Student: Which surface of the target does this minibinder cover?

Tutor: The target is an HU family DNA-binding protein from Actinomycetes. The surface is mostly helical, with nonpolar patches, a short loop and many arginines. All structures and mutation effects here are inferred by computation, not measured.

Student: The target sequence is: MPVSPHPHEDLLAHLARTTALAPGEAARVVAEVLAYFSETTEEYVRRRHGELQARGLTNDRIFARLGAELAARRVAAPELSVRQLRRLVYG

The starting binder is: SKKKRRKRLFKILIIIVIYLLEQFGVSAEKVKRKFRRFIRRNRRYFKDKFGEDFEEDFDGDFGEDDEFSADFDEEFEEDLYEFLSLLRDFLNQ

Here is the predicted structure of the unmutated complex.
Amino acid sequence: MPVSPHPHEDLLAHLARTTALAPGEAARVVAEVLAYFSETTEEYVRRRHGELQARGLTNDRIFARLGAELAARRVAAPELSVRQLRRLVYG
Amino acid sequence: SKKKRRKRLFKILIIIVIYLLEQFGVSAEKVKRKFRRFIRRNRRYFKDKFGEDFEEDFDGDFGEDDEFSADFDEEFEEDLYEFLSLLRDFLNQ
Repeated sequence: MPVSPHPHEDLLAHLARTTALAPGEAARVVAEVLAYFSETTEEYVRRRHGELQARGLTNDRIFARLGAELAARRVAAPELSVRQLRRLVYG
Repeated sequence: SKKKRRKRLFKILIIIVIYLLEQFGVSAEKVKRKFRRFIRRNRRYFKDKFGEDFEEDFDGDFGEDDEFSADFDEEFEEDLYEFLSLLRDFLNQ
């Protein structure tokens, strides 16, 4: 299995060639894709909570948004309560 | 427009997924055939999302008409995660 020492340089060059993405934007989109497919639900919630908190959102707004994002991650996802989301983040 | 941005974002995500699968030894042509089938099965969803029938030429460029703003605002992130969830379902088929 070939793995680049500087992972995804070829992908970023390909994207630069075929899209109008700035290099930083391309790198960010690629990073989001890789994180999404490698993360468990718990890891995803913790990462997104940290990102949204850094933007200044309150915990209540963060958990409401995470509920919507998790529903989009599932084909027939059950509605998750704020309590369940807090348990995933805080343990 | 928001619908043009959504379509461009989805095309970018497909390019990334095909590239990554090739790195793990999956034939690009096999993946492209599966994507074409997947798009056909979900034609109504894509028409609703993009405002037009969605066709994907995996060898095409976006061109000047396909402007893309990667502001990463809340609407961009909602579309991004919705499409990633859709692609995850595709990959699990």

Mutations are always in the binder, and the residues they touch are the target's. Can glycine 63 to aspartate with serine 85 to glycine be regarded as beneficial?

Tutor: The starting design has no reliable pose, so their original contacts are unknown. Yes, the predicted benefit is large, and this mutant becomes the reference, the design later mutations build on. Asp63, in the binder's loop, has no steady partner, while Gly85 in helix 3 grazes Tyr36 and Ala72. Removing a side chain may let the helix settle closer, but either mutation could be responsible.

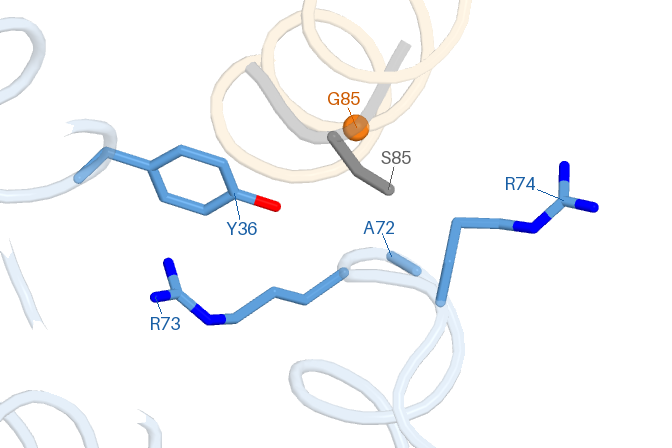
Serine 85 to glycine, with the old side chain gray, the new residue orange, and target Tyr36, Ala72, Arg73 and Arg74 blue. Dashes in these pictures mark polar contacts in a single prediction; the text goes by what most predictions agree on, which may be fewer bonds.

Student: Do phenylalanine 62 to glycine and phenylalanine 68 to glycine bring stronger binding?

Tutor: These loop rings rest on Thr19 and Leu21, respectively. No, predicted binding weakens greatly, and no dependable pose remains. Glycine probably both removes packing and loosens the loop.

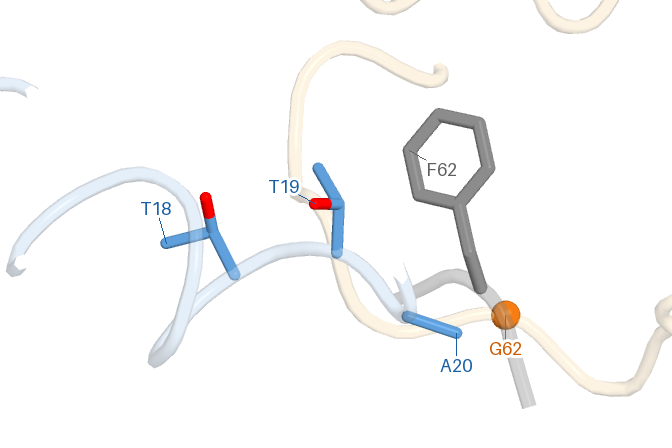
Phenylalanine 62 to glycine, overlaid on the earlier pose beside target Thr18, Thr19 and Ala20.

Student: What happens with tyrosine 19 to leucine, glutamate 74 to lysine and leucine 84 to isoleucine?

Tutor: Tyr19 in helix 1 lies against Asp10, Leu11 and His14. In helix 3, Glu74 pairs with Arg61 and Arg65, and Leu84 contacts Val33, Tyr36 and Phe37. Predicted binding deteriorates sharply, leaving no clear pose. Lysine facing arginines is a likely cause, though the altered packing could contribute.

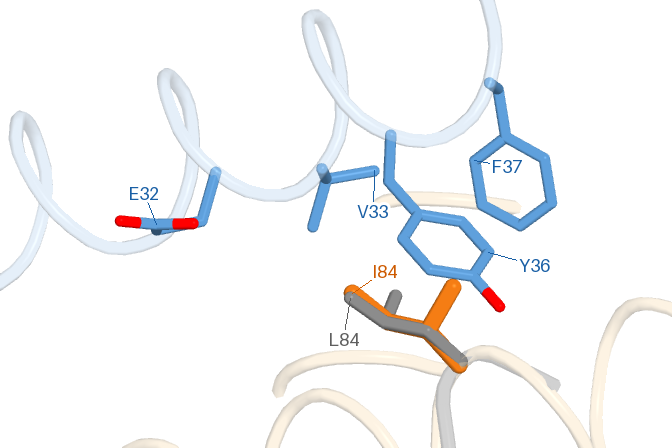
Leucine 84 to isoleucine, overlaid on the earlier pose near target Val33, Tyr36 and Phe37.

Student: True or false: glutamate 74 to aspartate, glutamate 75 to aspartate and aspartate 89 to tyrosine leave binding weaker than the reference's.

Tutor: Glu74 has those arginine partners, Glu75 has no steady contact, and Asp89 forms a salt bridge with Arg74. False; predicted binding improves, making this the reference. Asp74 keeps only the Arg65 bridge, Asp75 stays free, and the binder's Leu84 loses Phe37. Tyr89 lies against Arg74, whose flat charged group may suit a ring, although that mutation is not isolated.

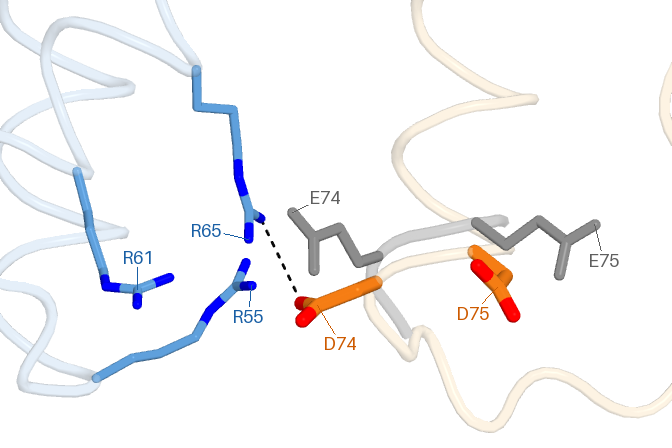
Glutamates 74 and 75 to aspartate, with target Arg55, Arg61 and Arg65.

Student: Which way does affinity move with tyrosine 19 to leucine, leucine 20 to valine and glutamate 82 to isoleucine?

Tutor: Tyr19 covers Asp10, Leu11 and His14, Leu20 meets Leu11 and Leu34, and Glu82 brushes Ala72. Steeply downward, in the prediction. The binder cannot be placed reliably, perhaps because the smaller side chains underfill the patch around target Leu11.

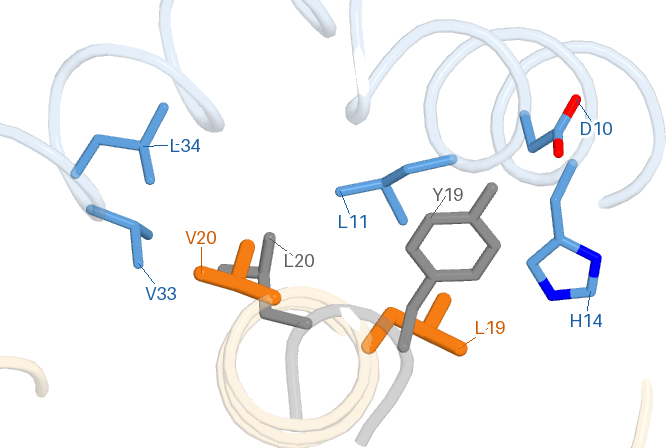
Tyrosine 19 to leucine and leucine 20 to valine, with target Asp10, Leu11, His14 and Leu34.

Student: Can phenylalanine 62 to tyrosine with glutamate 77 to arginine be considered beneficial?

Tutor: Phe62 contacts Thr18 and Thr19, with a backbone hydrogen bond to the former. Glu77 in helix 3 bridges Arg48, Arg55 and Arg65. No, the pair is predicted to be very detrimental. The pose shifts: Tyr62 meets Ala20, Arg77 pairs with Glu32, and the binder's Arg88 loses its hydrogen bond to Arg73. The arginine cluster probably repels the reversed charge.

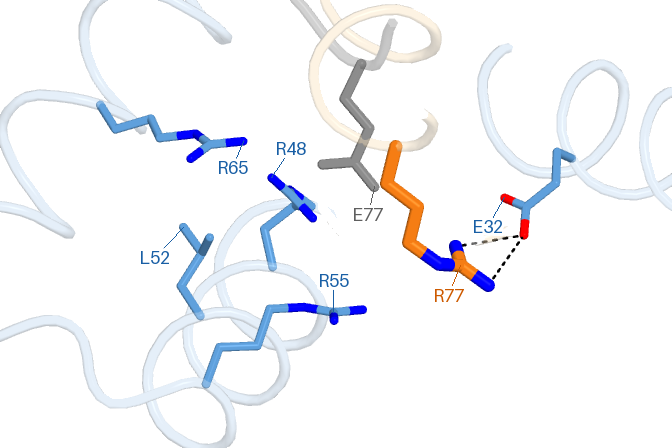
Glutamate 77 to arginine, with target Glu32, Arg48, Arg55 and Arg65.

Student: Do alanine 70 to isoleucine and arginine 88 to asparagine strengthen binding?

Tutor: Ala70, in the loop, touches Glu25. Arg88 in helix 3 lies along Tyr36, Phe37 and Arg73, hydrogen bonding to that arginine's backbone. No, modelled binding weakens. Ile70 adds Leu21 and a backbone bond to Glu25, while Asn88 keeps only Phe37 and the hydrogen bond. The binder's Leu84 trades Val33 for Phe37. Lost packing at position 88 may outweigh the gains.

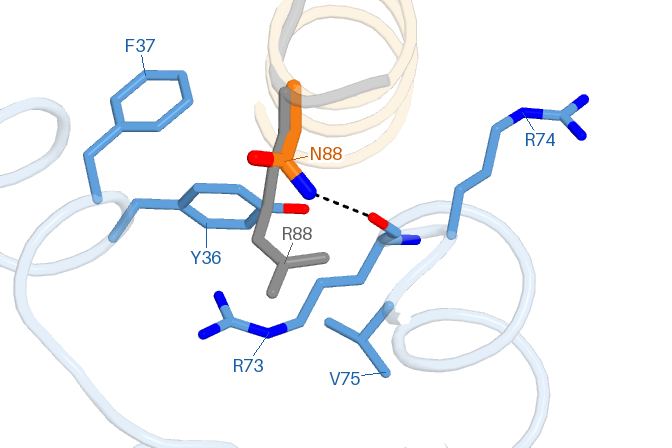
Arginine 88 to asparagine, with target Tyr36, Phe37 and Arg73.

Student: What happens when the binder carries isoleucine 12 to phenylalanine, serine 69 to lysine and arginine 88 to valine?

Tutor: Ile12 in helix 1 touches Leu21, the loop's Ser69 has no steady partner, and Arg88 spans Tyr36, Phe37 and Arg73. Binding is expected to deteriorate greatly, with no trustworthy pose. Valine may be too short, or phenylalanine too bulky.

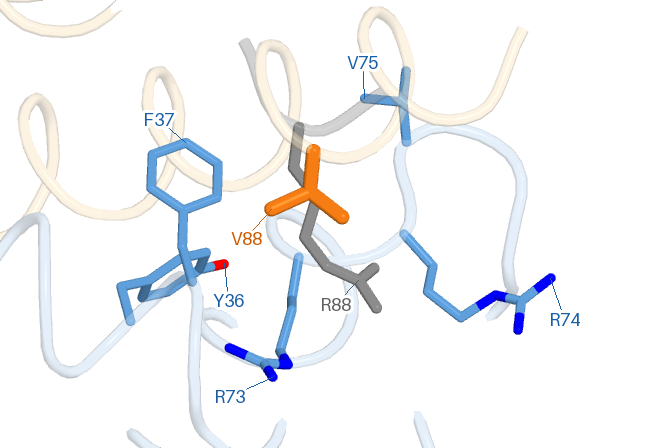
Arginine 88 to valine, with target Tyr36, Phe37 and Arg73.

Student: True or false: with aspartate 61 to asparagine and glutamate 77 to proline, the binder falls behind the reference.

Tutor: Asp61, in the loop, skims Thr18, and Glu77 holds the arginine cluster. True, it is predicted to bind less well. Asn61 still skims Thr18, but Pro77 holds nothing, and the binder's Asp74 loses its Arg65 bridge. Lost charge pairing is a plausible cause, and proline can also distort a helix.

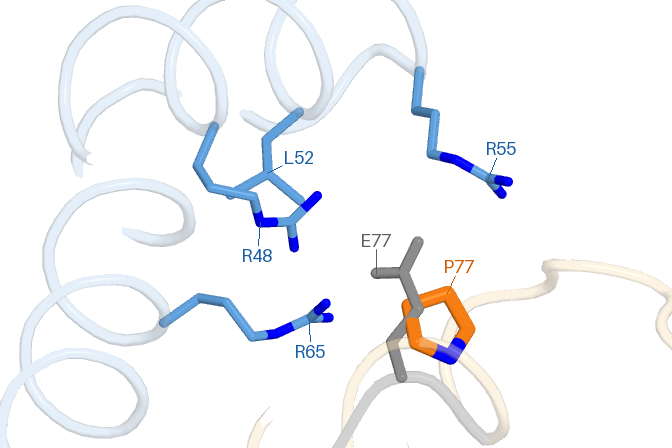
Glutamate 77 to proline, with target Arg48, Arg55 and Arg65.

Student: Where does affinity go with isoleucine 16 to threonine and tyrosine 89 to threonine?

Tutor: Ile16 in helix 1 nestles among Leu15, Val30 and Val33, and Tyr89 leans on Arg74. Computed affinity goes down. Thr16 retains only Val33, Thr89 scarcely reaches Arg73 and Arg74, and the binder's Phe72 loses Val29. Small, polar threonine probably covers these surfaces poorly.

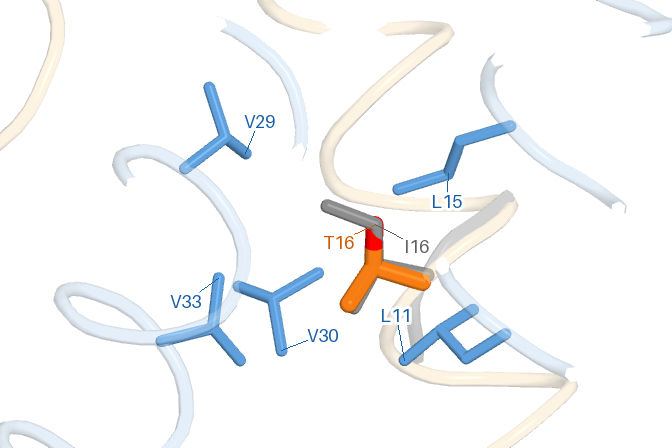
Isoleucine 16 to threonine, with target Leu15, Val30 and Val33.

Student: Can phenylalanine 24 to alanine, alanine 70 to valine and tyrosine 89 to aspartate count as beneficial?

Tutor: Phe24 in helix 1 has no lasting contact, Ala70 touches Glu25, and Tyr89 touches Arg74. No, they are predicted to be detrimental. All three keep the same contacts, so those do not explain the decline.

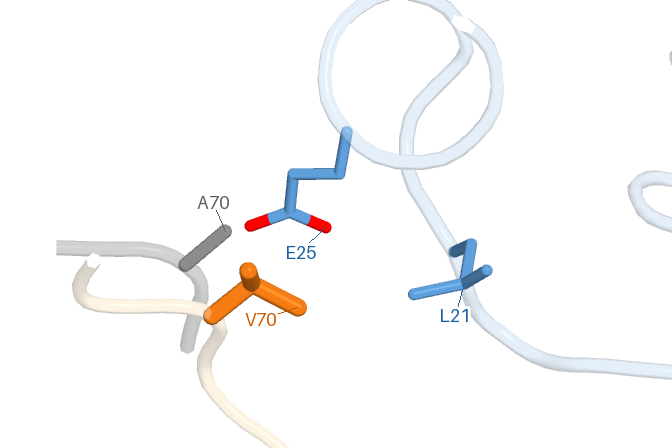
Alanine 70 to valine, with target Leu21 and Glu25.

Student: Do tyrosine 19 to histidine and arginine 88 to tryptophan bring stronger binding?

Tutor: Tyr19 meets Asp10, Leu11 and His14, and Arg88 meets Tyr36, Phe37 and Arg73. No; predicted binding roughly matches the reference, which stays. His19 keeps only Leu11, and the binder's Asp74 loses its Arg65 bridge. Trp88 gives up the hydrogen bond but preserves the packing and adds Ala76. Size may matter more than charge there, though gains and losses could be cancelling.

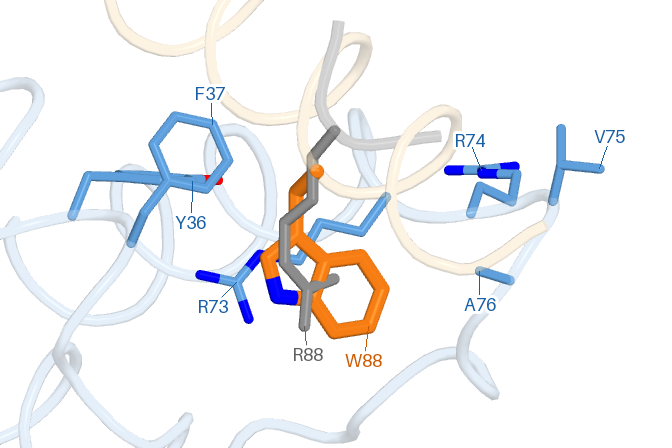
Arginine 88 to tryptophan, with target Tyr36, Phe37, Arg73 and Ala76.

Student: What becomes of binding with aspartate 61 to valine and aspartate 66 to proline?

Tutor: In the loop, Asp61 grazes Thr18 and Asp66 has no steady partner. Predicted binding improves, and this becomes the reference. Val61 rests on Thr19 and forms backbone hydrogen bonds with Thr18 and Ala20. The binder's Phe62 loses Thr19, but its Phe68 gains Glu25 and its Ala70 backbone bonds to Arg28. Valine favors an extended backbone, and Pro66, still without a partner, may stiffen the loop, so either could help.

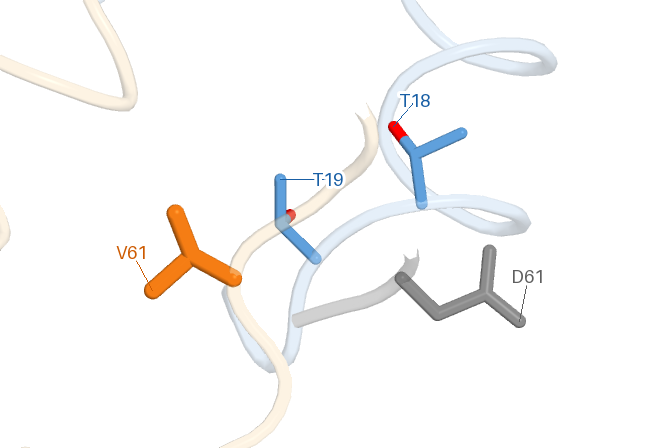
Aspartate 61 to valine beside target Thr18 and Thr19, with the old binder overlaid on the new pose.

Student: True or false: valine 61 to aspartate with glutamate 82 to isoleucine binds less well than the reference.

Tutor: Val61 pairs with the backbone of Thr18 and Ala20, while Glu82 in helix 3 brushes Ala72. True, and by a wide predicted margin. Asp61 merely grazes Thr18, the loop's added Glu25 and Arg28 contacts vanish, and Ile82 still brushes Ala72. Pro66 remains, which suggests valine supports the pairing, though Ile82 may share the blame.

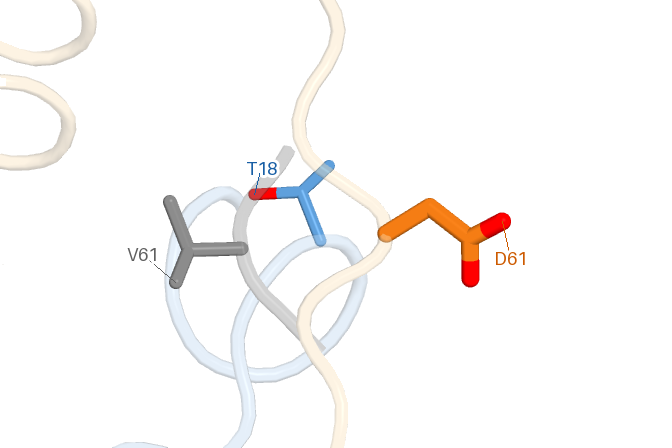
Valine 61 to aspartate beside target Thr18, with the old binder overlaid on the new pose.

Student: Which direction does affinity take with phenylalanine 72 to tyrosine and aspartate 74 to glutamate?

Tutor: The loop's Phe72 sits on Arg28 and Val29, and Asp74 bridges Arg65. Predicted affinity moves downward. Glu74 keeps the bridge, but Tyr72 loses Val29, and the binder also loses Val61's backbone bonds and Ile16's contact with Leu11. The added hydroxyl may displace the loop.

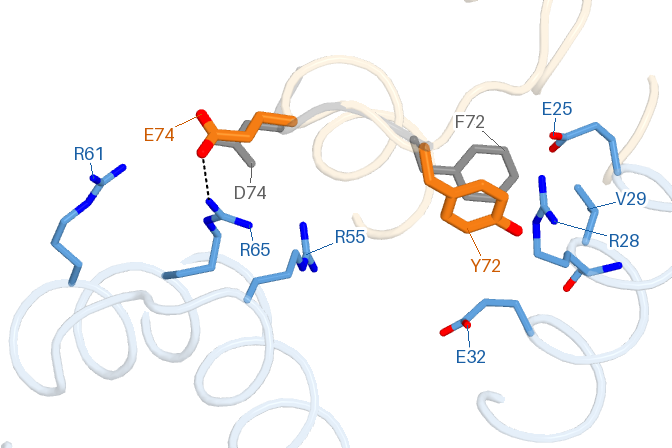
Phenylalanine 72 to tyrosine and aspartate 74 to glutamate, with target Arg28, Val29 and Arg65.

Student: Can leucine 84 to glutamate with arginine 88 to glutamate be called beneficial?

Tutor: Leu84 covers Val33 and Tyr36, and Arg88 covers Tyr36, Phe37 and Arg73. No, the predicted harm is large, and no convincing pose emerges. Burying carboxylates against this nonpolar patch is probably costly, despite the nearby arginines.

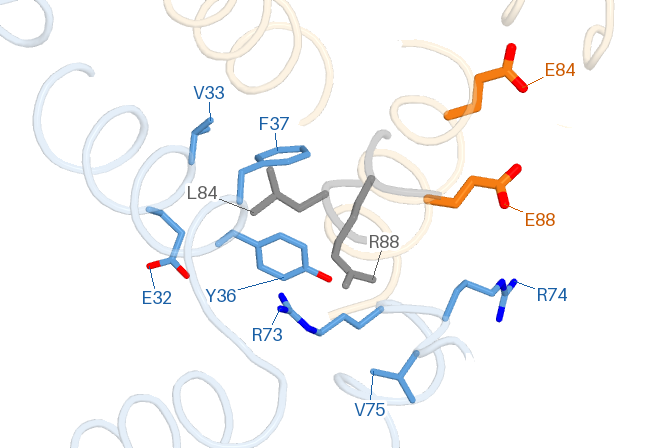
Leucine 84 and arginine 88 to glutamate, overlaid on the earlier pose near target Val33, Tyr36, Phe37 and Arg73.

Student: Do aspartate 59 to asparagine, glutamate 64 to tyrosine and leucine 80 to lysine strengthen binding?

Tutor: In the loop, Asp59 grazes Thr18 and Glu64 grazes Ala20; Leu80 in helix 3 lies on Glu32. No, computed binding weakens greatly. Asn59 loses contact, Tyr64 meets Thr18, and Lys80 bridges Glu32. The binder's Val61 loses its backbone bonds and its Phe62 leaves Thr18, so the disturbed loop probably costs more than new salt bridges repay.

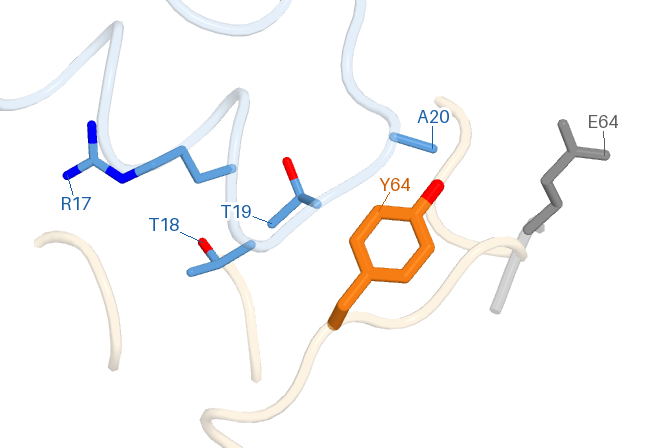
Glutamate 64 to tyrosine near target Arg17, Thr18, Thr19 and Ala20, with the old binder overlaid on the new pose.

Student: Which design is best overall?

Tutor: The reference carrying Val61, Asp63, Pro66, Asp74, Asp75, Gly85 and Tyr89 has a confidently modelled interface and far better predicted binding than the start. Its sequence is: SKKKRRKRLFKILIIIVIYLLEQFGVSAEKVKRKFRRFIRRNRRYFKDKFGEDFEEDFDGVFDEDPEFSADFDDDFEEDLYEFLGLLRYFLNQ

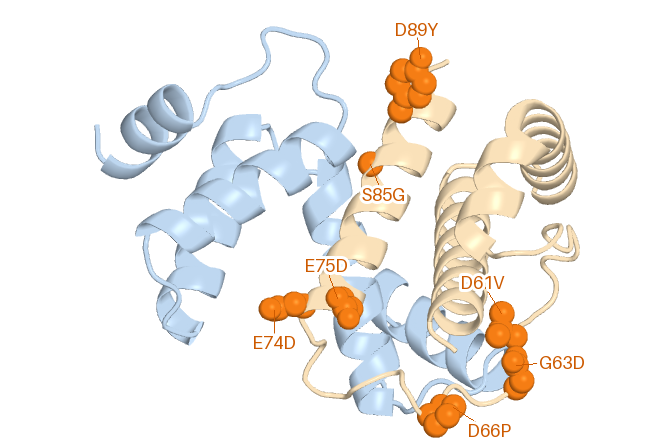
The final complex, with the target pale blue, the binder pale orange and side chains that differ from the start as orange spheres.

Student: What does this target want from a binder?

Tutor: The mutations come in groups, so individual preferences are inferences. In helix 1, the predictions favor substantial nonpolar or aromatic side chains at 12, 16, 19 and 20, covering target Leu11, Leu15, Leu21 and Val33. In the loop, they favor valine at 61, pairing backbones with target Thr18 and Ala20, and phenylalanines at 62, 68 and 72.

In helix 3, they favor acids at 74 and 77 facing the arginine cluster, leucine at 84, glycine at 85 beside target Tyr36, a large side chain at 88 and tyrosine at 89. The binder's Tyr81, never mutated, hydrogen bonds to target Glu32 and Arg48.

The predictions disfavor positive charge facing the arginine cluster, acids on the nonpolar patch, smaller packing residues, and mutations that disturb the loop's backbone pairing.